Substitutions in a minibinder against a hydrogenase maturation protease

The target is a hydrogenase maturation protease from a Desulfurococcaceae archaeon.

Target sequence: MSQLKSKNLSQARLVSVLSRDILKDIVCGDYYFVCVGTELRSDDAAGLRLCEFLVARGFPRDRVIMCEFGLENCMSVIQERSVKNALIIDAAIVLGEREGTPKYFIASLDSIDDTVALVTTHSLPIRLVIELLRREELFKDVRVLGVVARNLDLGEGISPEVQDTISFLTDLIIKTLSTCSI

Starting binder sequence: MSKKDLPFLYKLKRMTYREIKRLEKASSKSSSSSSRLKRKFRKRIKALEEFFEKLKRMIEKAEASQ

A model of the two together, with the target as the first chain:
Amino acid sequence: MSQLKSKNLSQARLVSVLSRDILKDIVCGDYYFVCVGTELRSDDAAGLRLCEFLVARGFPRDRVIMCEFGLENCMSVIQERSVKNALIIDAAIVLGEREGTPKYFIASLDSIDDTVALVTTHSLPIRLVIELLRREELFKDVRVLGVVARNLDLGEGISPEVQDTISFLTDLIIKTLSTCSI
Amino acid sequence: MSKKDLPFLYKLKRMTYREIKRLEKASSKSSSSSSRLKRKFRKRIKALEEFFEKLKRMIEKAEASQ
């Protein structure tokens, strides 16, 4: 599988991107899993829930940072742990979604354009918080695992389709972790 | 952080303040909200207020830098 090569990924390119090599590099590498979301808006809890399941299944807790409401709210932990490489796990909206659109994606932050939106329930633009961190020599390599949301209405509970995606990703990441010592 | 970062820090501080006010207004418009939902709004606003205070401290350090 080829890696993402374009700064301005279209919806079609994000739909087709799947690489076990990219996931293995992240899972086996020196990446913190930075999980963002809120229980206020249904599927906006997806990132937090995925990370809860990962830890429950044995993923190292010290590689997981829970950022309810946004990155700005876990700045102290990011700074204390000197996080250089991050996988941001968050709910996402794909504009112009059609049949065949993937239920998740992994991409470099710099490759995501305006056709893909991380969920707007973040209080501040995520790129500005990342810029703040980069001025402190943190977050030098940032990747995004986006879980495509189906329901963002006020309320608790993750939709069945998104829960299936979370379960699949949990299994995939844990299986990948078991292969890191090859 | 140094003095060259001050324009960026002030921008982010202003944006944080504006977001706090937006959420306060949105929270008051939800007059029939459950106590659970109101607590979540308050928690979100408190988190932003804490970030605002962190930005103030970063600005102070940057102003004192060479």

All structures and outcomes here come from comparing computed models, not from measurement.

1. The first trial made E19Q+K54R in the binder. Glu19, in the first helix, had rested against target Ser123, while Lys54, in the second, had touched target Met75 and hydrogen-bonded to Ser76. The pair was predicted to be tolerated, and the starting design remained the current lead. Gln19 bonded to the backbone of target His122, and Arg54 added a hydrogen bond to target Gln79, but these brought no net benefit.

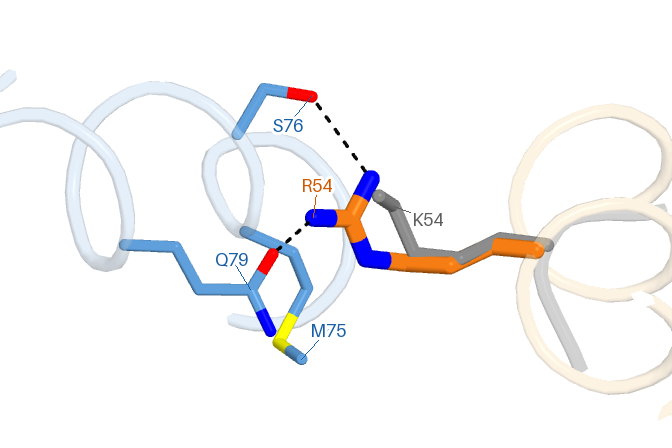
K54R with target Met75, Ser76 and Gln79; in close-ups the old side chain is gray, the new one orange and the target's residues blue. Here and below, any dashes link polar atoms that lie close in one sampled model; the discussion ignores those that don't recur across predictions.

2. L9W replaced a first-helix leucine that had only grazed target Leu132. The result was a large predicted loss, and it was discarded. The model could not place the binder with confidence, so no new contacts could be read. Possibly the bulky indole did not fit there.

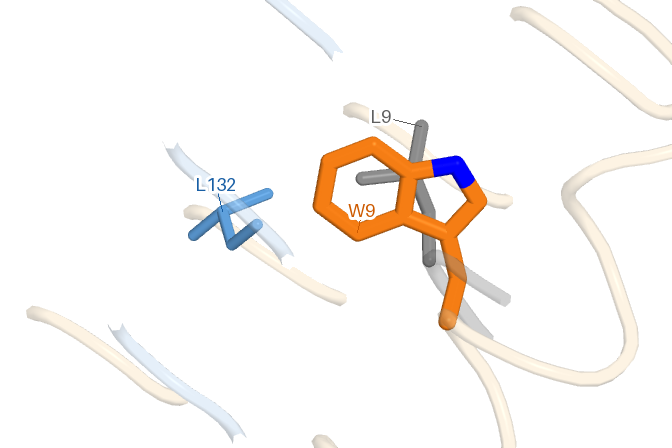
L9W with target Leu132.

3. K40Y+F51M altered the second helix. Binder Lys40 had formed a salt bridge with target Glu39 and touched Leu40, and binder Phe51 had sat among target Glu72, Met75, Leu124 and Leu132. The variant came out behind in the prediction and was dropped. Tyr40 lay against target Leu40, Arg41, Phe69 and Leu154 but gave up the salt bridge, while Met51 kept only Glu72 and Leu124. Either the lost charge pair or the thinner hydrophobic packing could have been responsible.

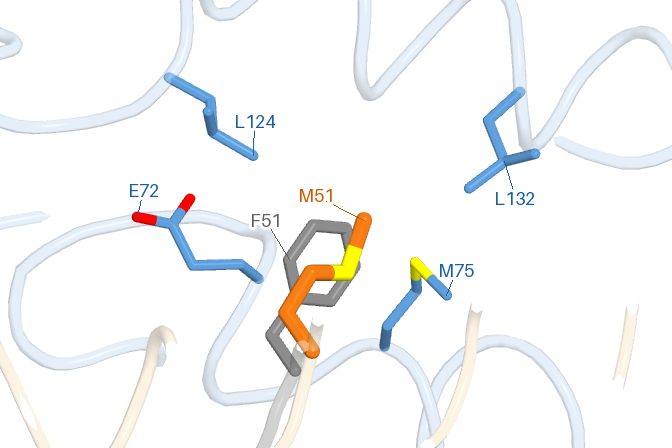
F51M with target Glu72, Met75, Leu124 and Leu132.

4. L23I+K43T changed binder Leu23, which had brushed target Ser123 from the first helix, and binder Lys43, which had paired with target Glu68 and leaned on Phe69 from the second. The prediction was essentially unchanged, so the current lead stayed. Ile23 remained marginal and Thr43 made no lasting contact. Binder Leu37 and Lys40 picked up target Leu40 and Phe69, respectively, perhaps offsetting the missing salt bridge.

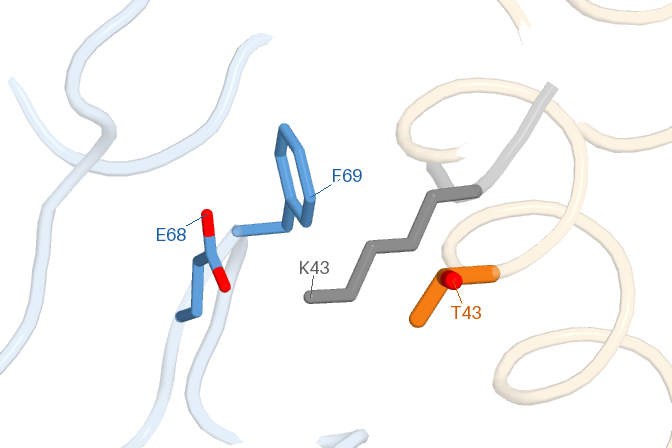
K43T with target Glu68 and Phe69.

5. R36F+R44H replaced two second-helix arginines. Arg36 had scarcely reached target Glu156, whereas Arg44 had contacted target Phe69 and hydrogen-bonded to Ser123. This combination came out ahead in the prediction and became the current lead. Phe36 lay against target Glu39 and Glu156, and His44 preserved the arginine's contacts. Binder Leu37 gained target Leu40 and binder Leu48 gained Glu72, although binder Lys54 lost its bond to Ser76. Compact rings may have seated the helix better than long, flexible chains, but neither substitution was tested alone.

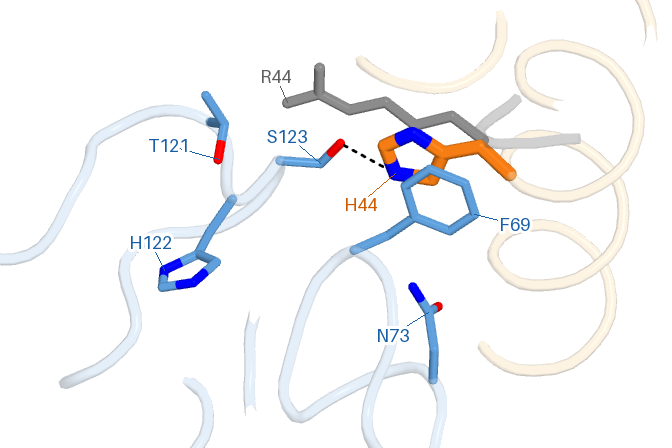
R44H with target Phe69, Asn73, Thr121, His122 and Ser123.

6. F8H exchanged a first-helix ring that had lain across target Leu128, Glu131, Leu132 and Arg135. It was predicted to be damaging and was not kept. His8 retained those neighbors and even bonded to the Leu128 backbone, but binder Phe51 lost target Leu132. A smaller, polar ring probably covered the leucines less well, a cost the hydrogen bond did not repay.

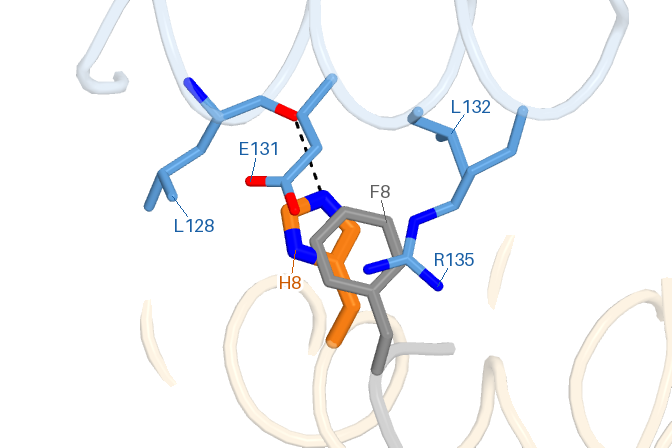
F8H with target Leu128, Glu131, Leu132 and Arg135.

7. L37Q put an amide in place of a second-helix leucine that had touched target Leu40. The prediction hardly moved, and the current lead stood. Gln37 made the same contact, suggesting that this position did not need a hydrophobic side chain.

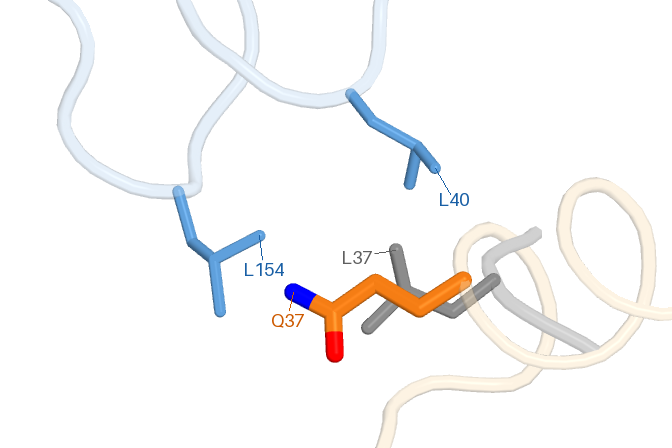
L37Q with target Leu40 and Leu154.

8. L37W+A47Q enlarged binder Leu37, beside target Leu40, and binder Ala47, which had met target Asn73 from the second helix. Together they were predicted to be tolerated, and neither was carried forward. Trp37 extended to target Leu154 and Gly155, and Gln47 hydrogen-bonded to Asn73. The contacts do not explain why these additions brought no gain.

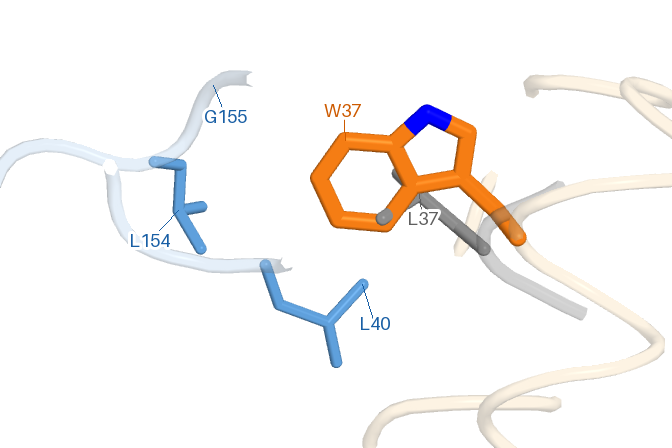
L37W with target Leu40, Leu154 and Gly155.

9. A47V gave a small branch to the binder alanine next to target Asn73. It produced a predicted gain and joined R36F+R44H in the current lead. Val47 touched both Glu72 and Asn73 of the target, while binder Leu37 left target Leu40. The added methyl groups probably filled space against the target helix, with little flexibility to lose on binding.

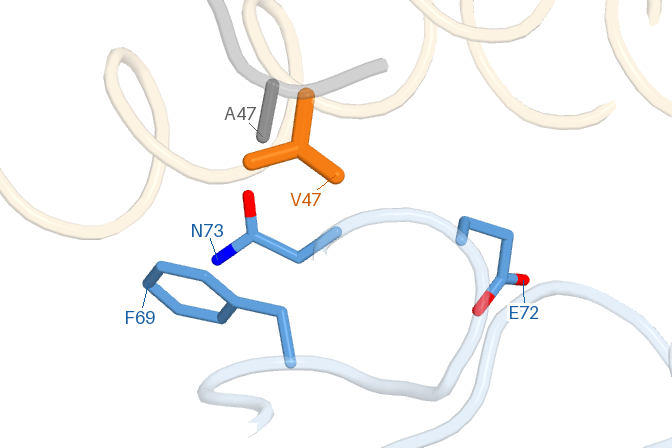
A47V with target Phe69, Glu72 and Asn73.

10. K11E+K40M removed two binder lysines. Lys11, in the first helix, had skimmed target Leu128, and Lys40 in the current lead had touched target Leu40 and formed a salt bridge with Glu68. The variant came out level in the prediction and was set aside. Glu11 had no stable partner, and Met40 rested on target Leu40 and Phe69. Nonpolar contact may have stood in for the charge pair.

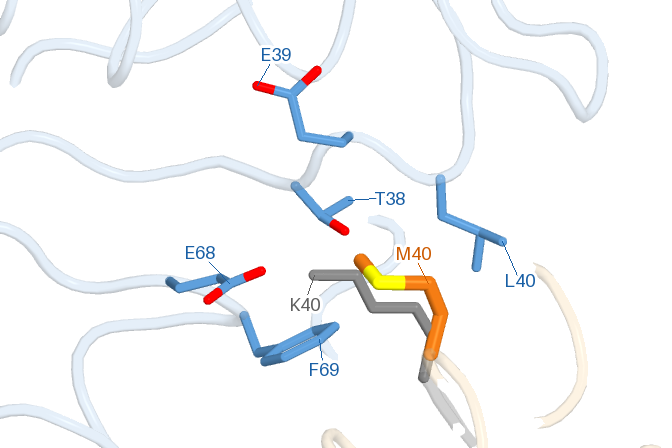
K40M with target Thr38, Glu39, Leu40, Glu68 and Phe69.

11. F51I substituted a branched side chain for the binder ring among target Glu72, Met75, Leu124 and Leu132. It came out far behind in the prediction, leaving the current lead in place. Ile51 reached only Glu72, and binder Lys43 and Lys54 lost target Phe69 and Met75, respectively. Isoleucine was apparently too short to span the hydrophobic patch.

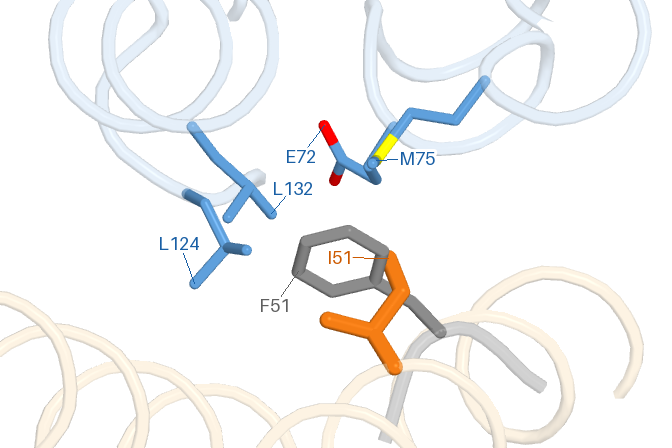
F51I with target Glu72, Met75, Leu124 and Leu132.

12. K11Q+L23K changed binder residues that had been at the fringes of target Leu128 and Ser123, respectively. The predicted effect was neutral, and the current lead was retained. Gln11 found no steady partner, and Lys23 stayed at the edge of Ser123. Binder Glu19 and His44 both lost hydrogen bonds to that serine, suggesting that those bonds contributed little.

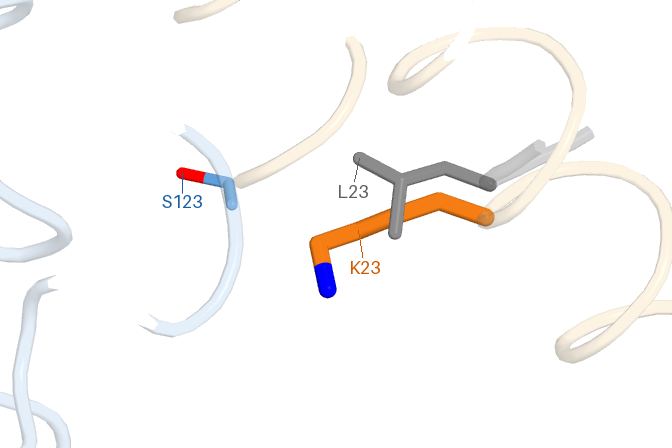
L23K with target Ser123.

13. M1Y+E19Q altered binder Met1, in the terminal loop against target Leu132 and Arg135, and binder Glu19, which had hydrogen-bonded to target Ser123. The pair was predicted to be severely damaging and was dropped. Tyr1 bonded to target Glu136 and the Leu132 backbone, and Gln19 to the His122 backbone, while binder His44 lost its Ser123 bond and binder Lys54 left Met75. The earlier tolerance of E19Q cast suspicion on the tyrosine, but that was in another background, and the contacts did not account for so large a loss.

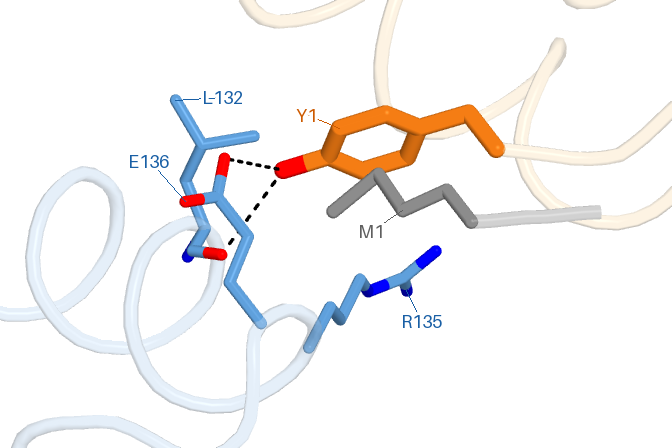
M1Y with target Leu132, Arg135 and Glu136.

14. L23A+K54I replaced binder Leu23, at the margin of target Ser123, and binder Lys54, which had lain against target Met75. These substitutions were predicted to be tolerated but were not adopted. Ala23 made no consistent contact, and Ile54 still met Met75. Since lysine, arginine and isoleucine all reached that methionine, their nonpolar carbons probably sufficed.

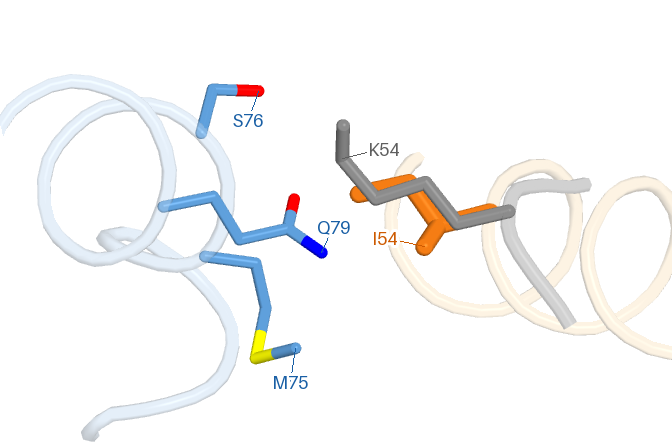
K54I with target Met75, Ser76 and Gln79.

15. F51L placed leucine where the binder ring had contacted target Glu72, Met75, Leu124 and Leu132. A large predicted loss followed, and Phe51 stayed. Leu51 held only Met75, and a new salt bridge between binder Lys54 and target Glu136 did not rescue it. Like methionine and isoleucine, leucine failed to reach Leu132, suggesting that the breadth of the ring mattered beyond hydrophobicity alone.

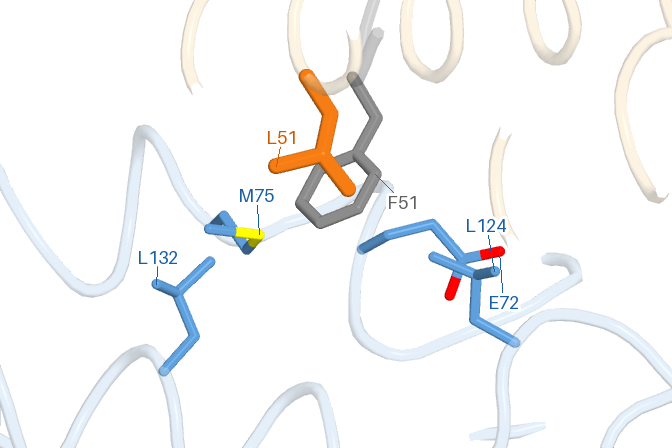
F51L with target Glu72, Met75, Leu124 and Leu132.

The best design overall carried R36F+R44H+A47V. It came out ahead of the start in the prediction, with a confidently modelled interface.

Final binder sequence: MSKKDLPFLYKLKRMTYREIKRLEKASSKSSSSSSFLKRKFRKHIKVLEEFFEKLKRMIEKAEASQ

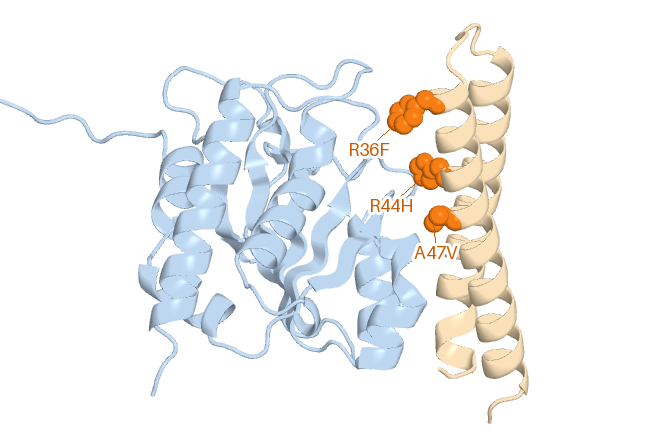
The whole final complex, with the target pale blue, the binder pale orange and the side chains that differ from the start as orange spheres.

The predictions favored a binder that covered the target's hydrophobic surface at Met75, Leu124, Leu128 and Leu132 with phenylalanines at binder positions 8 and 51. Binder Met1, Leu12, Met15 and Met58 added nonpolar contacts around them, and binder Asp5 paired with target Arg135, although none of these was varied alone. The models also preferred a small branched valine at binder position 47, against target Glu72 and Asn73. Binder Phe36 and His44 were favored as a pair, the first near target Leu40 and Glu156, the second near Phe69 and Ser123. Binder positions 11, 23, 37 and 54 accepted varied chemistry, and the salt bridges from binder Lys40 and Lys43 each appeared dispensable.

The predictions argued against aliphatic replacements at binder position 51, histidine at 8, tryptophan at 9 and the combination M1Y+E19Q. Extra hydrogen bonds repeatedly came without a predicted gain, so the models favored preserving close nonpolar packing over adding polar contacts.